Researcher: This site asks a binder to satisfy opposite demands. A greasy helical face needs apolar side chains, yet beside it lie loops rich in arginine, a glutamate, and strand backbone that can hydrogen-bond. How does an antibody cover the grease without wasting the charges? The target is the DUF6957 domain-containing protein from Alteromonadales, and the binder is an antibody Fv.

Target sequence: MSLKTFVKNWSVVYVNDELTQLRVLWAIIEMDERNRFKSGDYVCSSRILYIEDNIARTHTGSLYVLTGLGSEYTASFEDLIQLIEGHSPSELNLELKY
Starting Fv, heavy then light chain: VH: EVQLVESGGGLIQPGGSLRLSCAASGFTISRSDMSWVRQAPGKGLEWVSVIYRDGETSYADSVKGRFTISRDNSKNTLYLQMSSLRAEDTAVYYCARSLGSFGFYWGQGTMVTVSS VL: DIQMTQSPFTLSASVGDRVTITCRASQSIDNALNWYQQKPGKAPKLLIYAAKSLQSGVPSRFSGSESGTDFTLTISSLQPEDFATYYCQQDLSVETTFGQGTKVEIK

A model of the two together, with the target as the first chain:
């Protein structure tokens, strides 16, 4: 039984273009079965290992259910620090990944 | 400026308890993965424990059941509660910020000496 | 768990030498490999993350490479401030592990 975190307005953020496999999720919590986040809070995940059937599994074993439409961005290391602190990709004017 | 300042180290007898603190500034501790890593005198680095931003924790086998990682978000401080201390726990203890698999960013460490 | 085997344990070199340090993972870790420099009495300092990405403020003489489960740190022209101990770290699994360290000494 794997508890899930449902997110909306999600973004997959690629950190450092040389390392396209380094991705994190930035999103707004819709509902969290783990009761660690409130609806409306942001989350910036650890590294995404894979996304399958609109579920992102991260390095820490968290499962994020991606609801609705999302976006992809590229970010510098300095931008990643700001994302972790709660600034959104749009707030940081991150470059859309094509 | 991001800083991590460890404190609470000292000399303790085997079987004793000690709580280490790591005061963070320049970032919000609850929004990062935070780890403790130790280094015995003249030895290499050994990961001890992590608390993830979602609150999950994990421990090295050598410390499971004896050490507890925690944080106080209102004080922006990471803790390591150590109990049942052994001579082999003697080390410099570093707290470290992890940026989601983009490496560890270390404090300067605090020395724990466990001597019989 | 994932074992990191670092070699050599000690390396003697002169200023200006090209230095190569190797780290081997016991299984695939993708590119989740970091390199650290540590001077006596100091905390480790991140040099390279994700196998090849140079951390901000780190001189360009440092570089990383990967081939399968083999990873290398290269210093193209050793400087006096580079005499230190170097560690690799796998950061793929929850239980991150470090190599045993390589001490780079003055020849």
């Amino acid at each position: 039984m794997s508890l899930k975190t449902f997110v909306k307005n999600w973004s997959v953020v690629y950190v450092n273009d040389e390392l396209t496999q380094l991705r994190v999720l930035w999103a707004i919590i819709e509902m969290d079965e783990r009761n660690r986040f409130k609806s409306g809070d942001y989350v910036c995940s650890s590294r995404i290992l894979y996304i399958e059937d609109n579920i992102a599994r991260t390095h820490t074993g968290s499962l994020y259910v991606l609801t609705g439409l999302g976006s992809e961005y590229t970010a510098s290391f300095e931008d990643l620090i700001q994302l972790i602190e709660g600034h959104s990709p749009s707030e940081l004017n991150l470059e859309l990944k094509y | 400026e991001v800083q991590l300042v460890e404190s609470g180290g000292g000399l303790i007898q085997p079987g004793g308890s000690l709580r280490l603190s790591c005061a963070a500034s320049g970032f919000t501790i609850s929004r990062s993965d935070m780890s403790w890593v130790r280094q015995a005198p003249g030895k290499g680095l050994e990961w001890v424990s992590v608390i993830y931003r979602d609150g999950e924790t994990s421990y090295a086998d050598s410390v499971k059941g004896r050490f507890t990682i925690s944080r106080d978000n209102s004080k922006n401080t990471l803790y390591l509660q150590m109990s049942s201390l052994r001579a082999e726990d003697t080390a410099v203890y570093y707290c470290a910020r992890s940026l989601g698999s983009f490496g560890f960013y270390w404090g300067q460490g605090t020395m724990v000496t466990v001597s019989s | 768990d994932i074992q990191m085997t670092q070699s050599p344990f000690t390396l003697s070199a002169s200023v200006g030498d090209r230095v190569t340090i190797t780290c081997r993972a016991s299984q695939s870790i993708d590119n989740a490999l970091n390199w650290y420099q540590q001077k006596p009495g100091k905390a480790p300092k991140l040099l390279i993350y994700a196998a090849k990405s140079l951390q901000s403020g780190v001189p360009s003489r440092f570089s990383g490479s990967e081939s399968g489960t083999d990873f290398t740190l290269t210093i193209s022209s050793l400087q006096p401030e580079d005499f230190a101990t170097y560690y690799c770290q796998q950061d793929l699994s929850v239980e991150t592990t470090f190599g045993q360290g390589t001490k780079v000494e003055i020849k």

Modeller: Structures and binding effects alike are computed here; none of it is measured. H: and L: mark the binder's heavy and light chains, residues without a prefix are the target's, and numbering simply counts along each chain. In the starting model, CDR-H3 covers Phe77 and Leu80 on the greasy face. H:Asp54 and H:Glu56 form salt bridges with Arg34 and Arg36, while H:Arg31 and H:Arg97 face Glu85. The light chain adds a few polar contacts, around Asn16 and His59.

Researcher: The first step is H:F27W, in CDR-H1. What does the phenylalanine do there?

Modeller: H:Phe27 only grazes the target's Glu85. The swap is predicted to be neutral, so the template stays as it is. H:Trp27 grazes Glu85 in the same way. A bigger aromatic ring probably gains little where there is so little contact to build on.

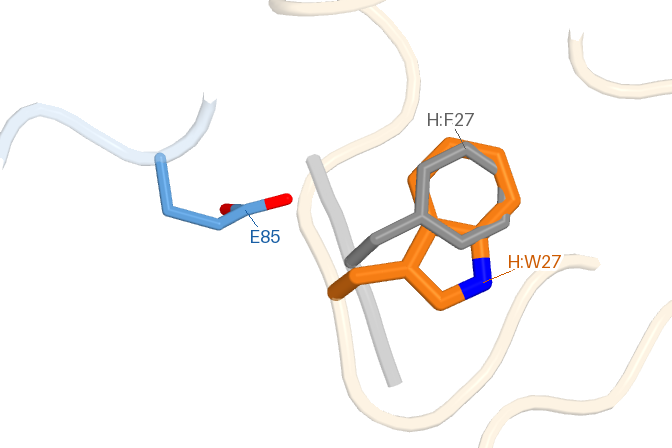
H:F27W beside the target's Glu85, with the old side chain in gray, the new one in orange and the target's residues in blue. The close-ups each come from a single predicted structure, whose polar contacts are dashed; the text counts only contacts that most of the models share.

Researcher: Next is L:L92F, in CDR-L3. What is at stake at that position?

Modeller: L:Leu92 hydrogen-bonds to His59 through its backbone, not its side chain. With phenylalanine, the Fv is a poorer predicted binder, and the swap is dropped. The model doesn't place L:Phe92 reliably, so its contacts can't be read. The larger ring may disturb the loop that holds the backbone bond, but that is only an inference.

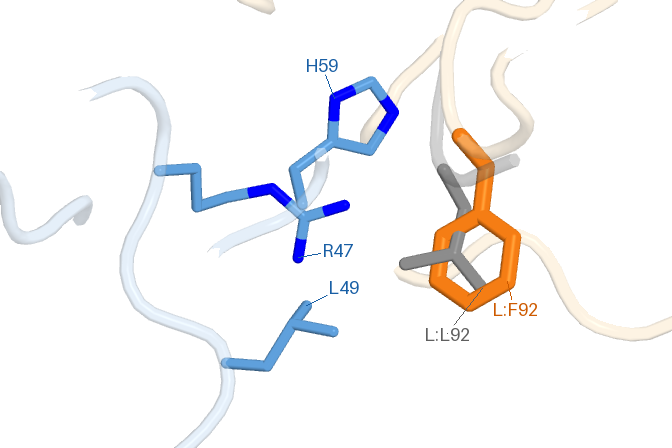
L:L92F with the target's Arg47, Leu49 and His59.

Researcher: One residue along the same loop, L:S93K replaces a small polar side chain with a long, positively charged one. What does the serine contribute?

Modeller: Its backbone also hydrogen-bonds to His59. The calculation neither favors nor disfavors the lysine, and the template is unchanged. L:Lys93 loses that bond and touches His59 only lightly. The bond seems to matter little here, and the new charge finds no acidic partner.

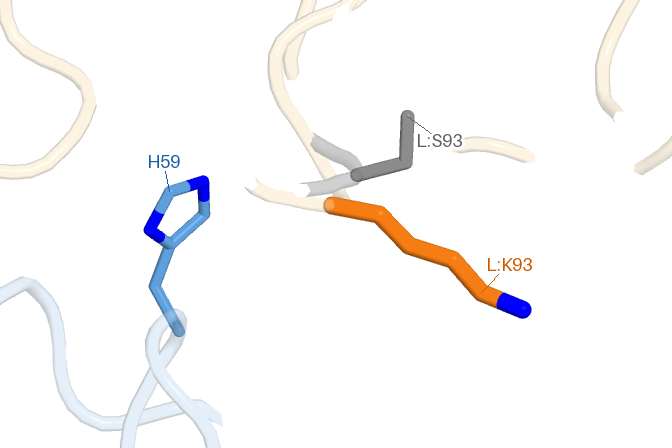
L:S93K next to the target's His59.

Researcher: And L:D91V, still in CDR-L3, which trades an acid for an apolar side chain?

Modeller: L:Asp91 has only a slight contact with His59. By the model, the valine version is about as likely to bind as before, so the swap isn't kept. L:Val91 makes the same slight contact. Losing the charge probably costs little because it had no charged partner on the target.

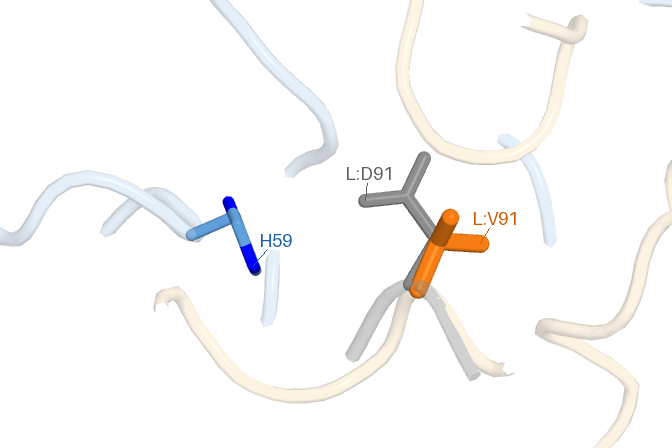
L:D91V and the target's His59.

Researcher: Now CDR-H3. H:Y105L removes an aromatic ring. What was that ring touching?

Modeller: H:Tyr105 rests against Phe77, on the greasy face. The swap is predicted to be neutral, and the template keeps its tyrosine. H:Leu105 makes no lasting contact with the target, so a contact disappears without a predicted penalty. In this template, the neighboring residues may be carrying most of the load.

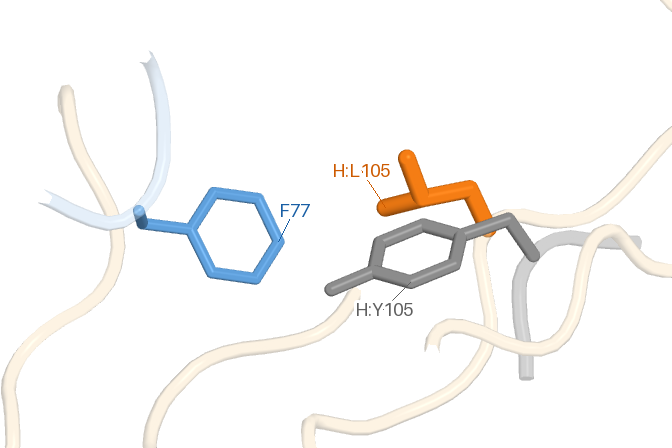
H:Y105L near the target's Phe77.

Researcher: The next step is L:S53M, in CDR-L2: a short polar side chain becomes a long, mostly apolar one. What does the serine do?

Modeller: L:Ser53 hydrogen-bonds to Asn16. The methionine version is a better predicted binder, so L:Met53 joins the template. It lies against Asn16 instead of hydrogen-bonding to it. The likely gain is the larger surface a long side chain can offer. Two heavy-chain contacts, H:Asp54 with Phe37 and H:Glu56 with Arg34, drop out, so the contacts don't all point the same way.

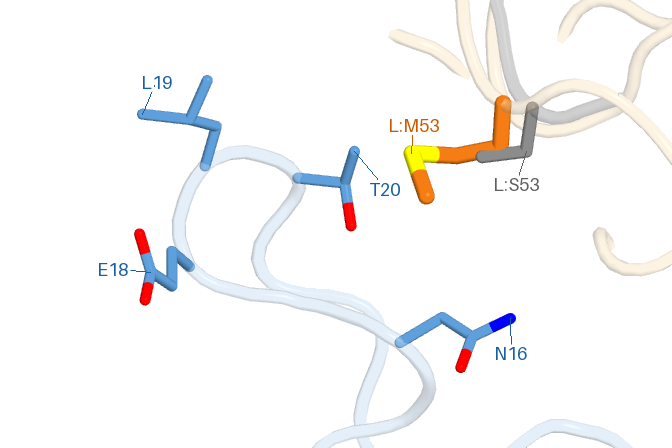
L:S53M with the target's Asn16, Glu18, Leu19 and Thr20.

Researcher: With L:Met53 in place, L:L92Y returns to CDR-L3. Is the backbone bond to His59 still there to lose?

Modeller: It is, and L:Leu92 still makes it. Tyrosine is predicted to impair binding, and the template stays put. L:Tyr92 rests on Leu49 but loses the His59 bond, and H:Thr28 loses its hydrogen bonds to Glu85. As with phenylalanine, a large aromatic side chain seems poorly suited to this position, with or without a hydroxyl.

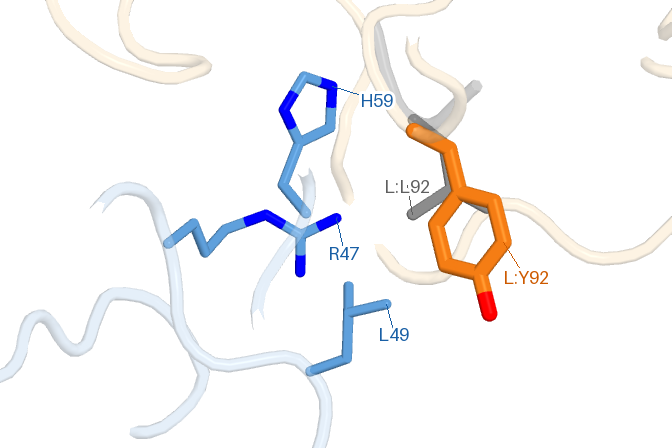
L:L92Y with the target's Arg47, Leu49 and His59.

Researcher: Back in CDR-H3, H:L99F puts a flat ring in place of a branched side chain. Where does the leucine sit?

Modeller: H:Leu99 lies against Phe77 and Ile81, in the middle of the greasy face. The swap is predicted to improve binding, and H:Phe99 is carried forward. It covers the same two residues, but the whole pose shifts: H:Tyr52 reaches His59 and H:Arg53 gains contact with Ile84, while H:Asp54 loses its contact with Arg36. A larger apolar ring plausibly suits a greasy surface, though the shift means the ring may not deserve all the credit.

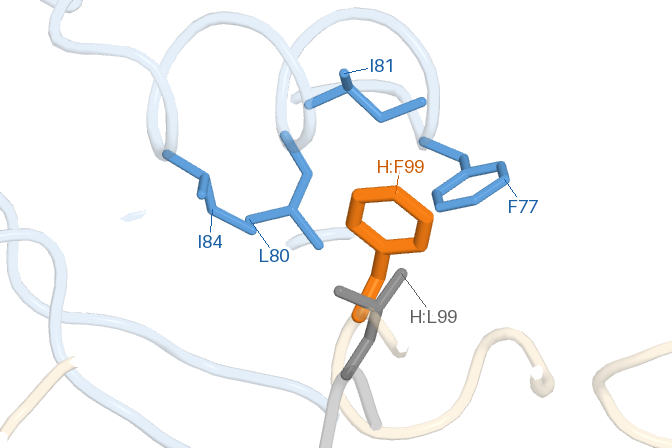
H:L99F against the target's Phe77, Leu80, Ile81 and Ile84.

Researcher: H:R53H, in CDR-H2, shortens a long charged side chain. What does the arginine hold?

Modeller: Its side chain hydrogen-bonds to the backbone of Cys44 and Ser45, and it also lies against Ile84. Histidine is strongly disfavored by the calculation, and H:Arg53 stays. H:His53 only skims Phe37, Val43 and Cys44, and nearby H:Tyr52 loses His59. The shorter side chain probably gives up the arginine's hydrogen bonds without covering enough apolar surface to make up for them.

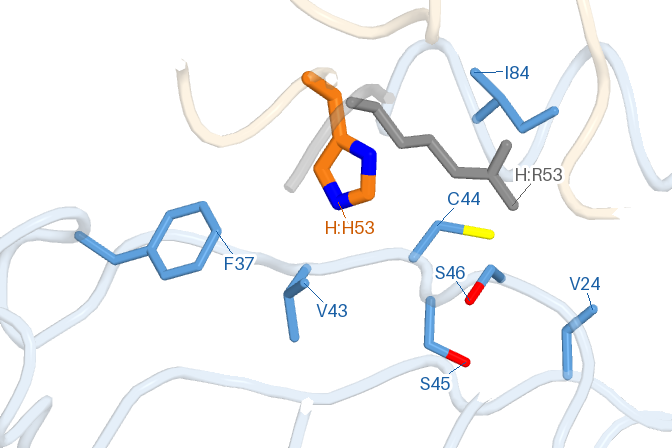
H:R53H with the target's Val24, Phe37, Val43, Cys44, Ser45, Ser46 and Ile84.

Researcher: H:F99Y adds a single hydroxyl to the new CDR-H3 ring. What is around it?

Modeller: H:Phe99 covers Phe77 and Ile81, both apolar. The tyrosine version is a far poorer predicted binder, so the phenylalanine remains. H:Tyr99 still touches Phe77, and Ile84 in place of Ile81, so contact as such isn't lost. The likeliest problem is a polar group placed against a greasy surface with no listed hydrogen-bond partner.

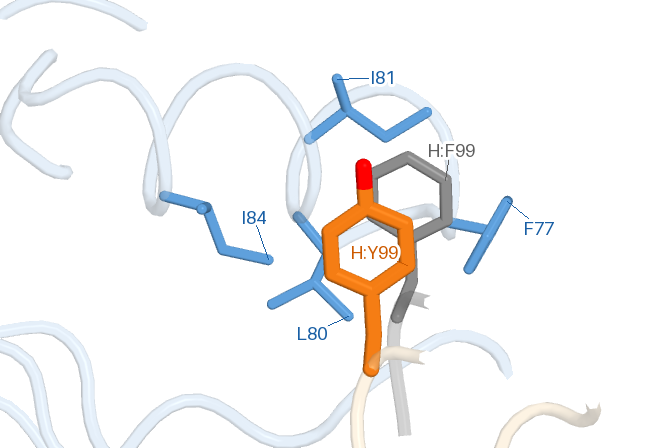
H:F99Y against the target's Phe77, Leu80, Ile81 and Ile84.

Researcher: H:Y105L comes up again, this time with L:Met53 and H:Phe99 in the template. Does the tyrosine have the same role?

Modeller: Yes, H:Tyr105 still rests on Phe77. Now, though, the swap is predicted to be deleterious, and it isn't kept. H:Leu105 again finds no lasting contact, and H:Ser101 loses its hydrogen bond to Arg47. The same swap was neutral earlier, so its effect depends on the surrounding template. The contacts don't show which earlier change makes the difference.

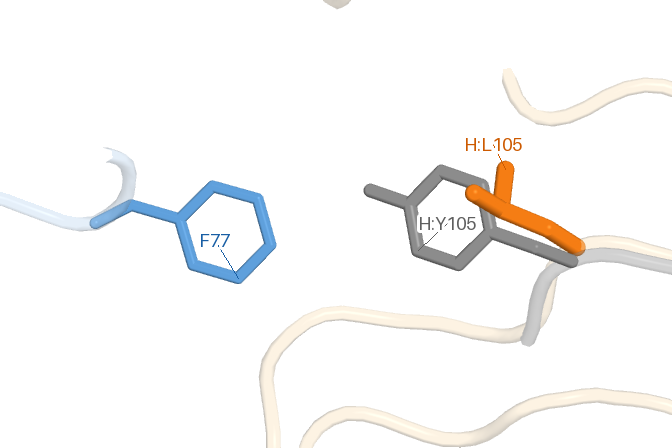
H:Y105L near the target's Phe77, in the later template.

Researcher: H:G100D gives CDR-H3 an acidic side chain where there was none. Does the glycine touch anything?

Modeller: Nothing lasting. With aspartate, the Fv is more likely to bind, by the model, and H:Asp100 enters the template. Its listed contact is with Leu22, an apolar residue, which hardly explains a gain for an acid. Arg47, which already bonds to neighboring H:Ser101, may offer a favorable opposite charge, but no salt bridge appears at this step.

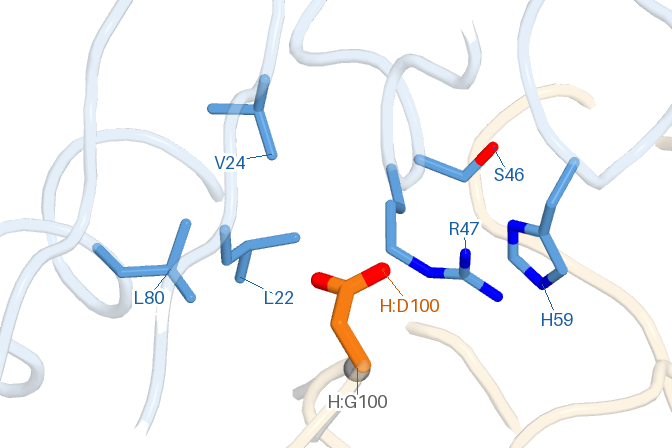
H:G100D with the target's Leu22, Val24, Ser46, Arg47, His59 and Leu80.

Researcher: H:R31Y, in CDR-H1, replaces a positive charge with a ring. What would be given up?

Modeller: H:Arg31 hydrogen-bonds to Tyr42 and to the backbone of Glu85, and lies against both residues. The tyrosine is predicted to impair binding severely, so the arginine stays. H:Tyr31 still touches both residues but makes neither hydrogen bond, and H:Thr28 loses its own bonds to Glu85. Losing a positive, hydrogen-bonding side chain beside an acid is the probable cost.

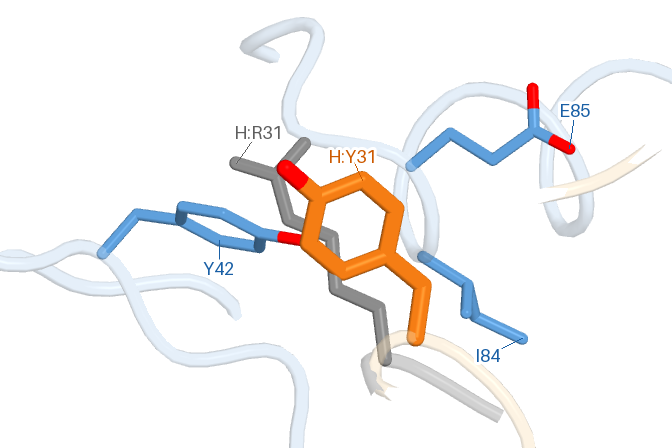
H:R31Y with the target's Tyr42, Ile84 and Glu85.

Researcher: H:F99L puts the original leucine back, now beside H:Asp100. What does the ring cover in this template?

Modeller: Phe77 and Ile81, as before. Going back is strongly disfavored by the calculation, and H:Phe99 holds its place. H:Leu99 keeps Phe77 but loses Ile81, and H:Arg31 loses its contacts with Glu85. This agrees with the earlier gain from leucine to phenylalanine: the larger apolar side chain appears to cover the greasy face better.

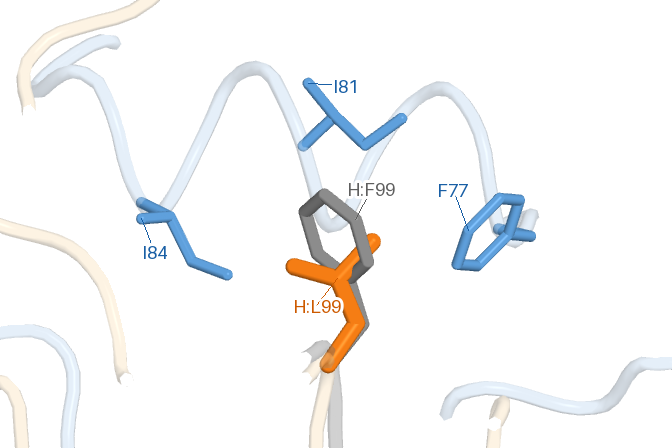
H:F99L against the target's Phe77, Ile81 and Ile84.

Researcher: L:M53L, in CDR-L2, exchanges one apolar side chain for another. What does the methionine touch now?

Modeller: In the current template, L:Met53 lies against Leu19. The model sees no real difference in binding, and methionine is retained. L:Leu53 makes the same contact. What seems to count here is an apolar side chain of reasonable size, not methionine in particular.

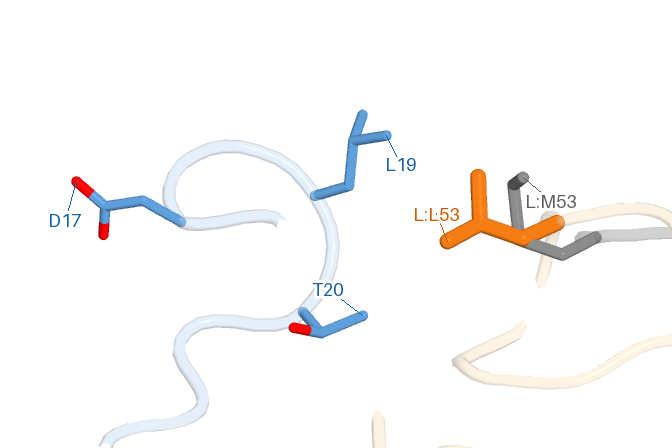
L:M53L with the target's Asp17, Leu19 and Thr20.

Researcher: H:R53F takes the CDR-H2 arginine in another direction, giving up its charge for a large apolar ring. What must the ring replace?

Modeller: It must replace the side chain's hydrogen bonds to the backbone of Cys44 and Ser45, and its contact with Ile84. The phenylalanine version is a better predicted binder, and H:Phe53 is carried forward. The ring covers Phe37, Val43, Ser45 and Ser46, so broad apolar contact probably repays the lost bonds, as histidine's light touch did not. The charges rearrange too: H:Arg31 trades its Glu85 contacts for a salt bridge with Asp41, H:Asp100 gains one with Arg47, and H:Arg97 loses its own with Glu85.

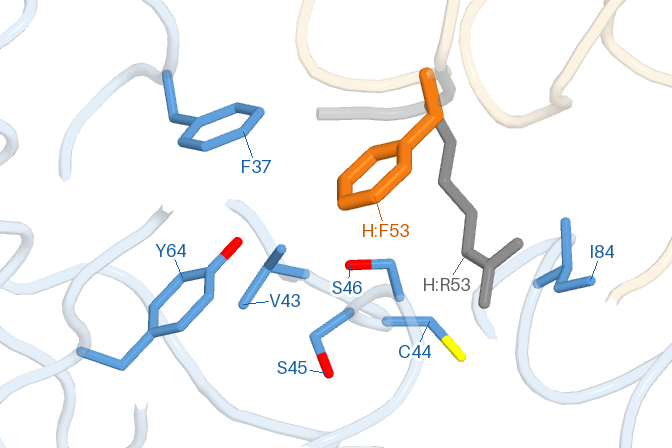
H:R53F with the target's Phe37, Val43, Cys44, Ser45, Ser46, Tyr64 and Ile84.

Researcher: H:F27Y revisits CDR-H1, adding a hydroxyl to the residue that only grazes Glu85. Has its role changed?

Modeller: No, the contact is still slight. Even so, the tyrosine version is a much poorer predicted binder, and H:Phe27 stays. H:Tyr27 grazes Glu85 just as before. Elsewhere, H:Asp100 loses Leu22 and H:Ser101 loses its bond to Arg47, while H:Arg97 regains its salt bridge with Glu85. These mixed changes don't explain so large a drop.

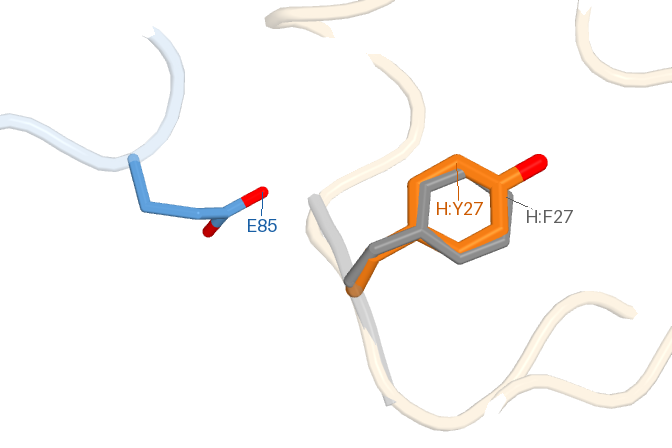
H:F27Y beside the target's Glu85.

Researcher: Where does that leave the design?

Modeller: The best design is the template with L:S53M + H:L99F + H:G100D + H:R53F, and it is a far better predicted binder than the starting Fv.

Final Fv, heavy then light chain: VH: EVQLVESGGGLIQPGGSLRLSCAASGFTISRSDMSWVRQAPGKGLEWVSVIYFDGETSYADSVKGRFTISRDNSKNTLYLQMSSLRAEDTAVYYCARSFDSFGFYWGQGTMVTVSS VL: DIQMTQSPFTLSASVGDRVTITCRASQSIDNALNWYQQKPGKAPKLLIYAAKMLQSGVPSRFSGSESGTDFTLTISSLQPEDFATYYCQQDLSVETTFGQGTKVEIK

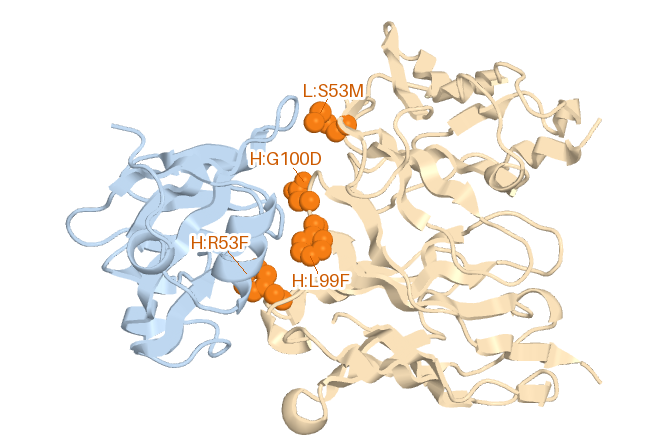
The whole final complex, with the target in pale blue, the binder in pale orange and the side chains that differ from the start as orange spheres.

Researcher: So what does this target want from a binder?

Modeller: The predictions favor a large, purely apolar ring at H:99, against Phe77, Ile81 and Ile84; leucine and tyrosine both do much worse there. At H:53, they favor either a side chain that bonds to the strand backbone or, better, a phenylalanine that covers Phe37 and Val43. Histidine does neither well.

Researcher: And the charges?

Modeller: Keep arginine at H:31, which in the final model pairs with Asp41 and bonds to Tyr42; tyrosine there is heavily penalized. An acid at H:100 is favored and ends up paired with Arg47, though that pairing appears only after H:R53F. H:Asp54 and H:Glu56 form salt bridges with Arg36 and Arg34 in the final model. They look worth keeping, but no swap tests them.

Researcher: What about the edges?

Modeller: At L:53, an apolar side chain is favored over serine, with methionine and leucine equivalent. The reason is less certain, because L:Met53 has no listed contact in the final model. Avoid large aromatics at L:92. L:91 and L:93 tolerated their swaps, though only in the starting template. Keep H:Tyr105, whose loss began to matter only once other changes were in place, and keep H:Phe27, where tyrosine is costly for reasons the contacts don't reveal. Overall, the predictions favor apolar rings on the grease, opposite charges beside the arginines and acids, and no polar group pressed against the greasy face without a partner.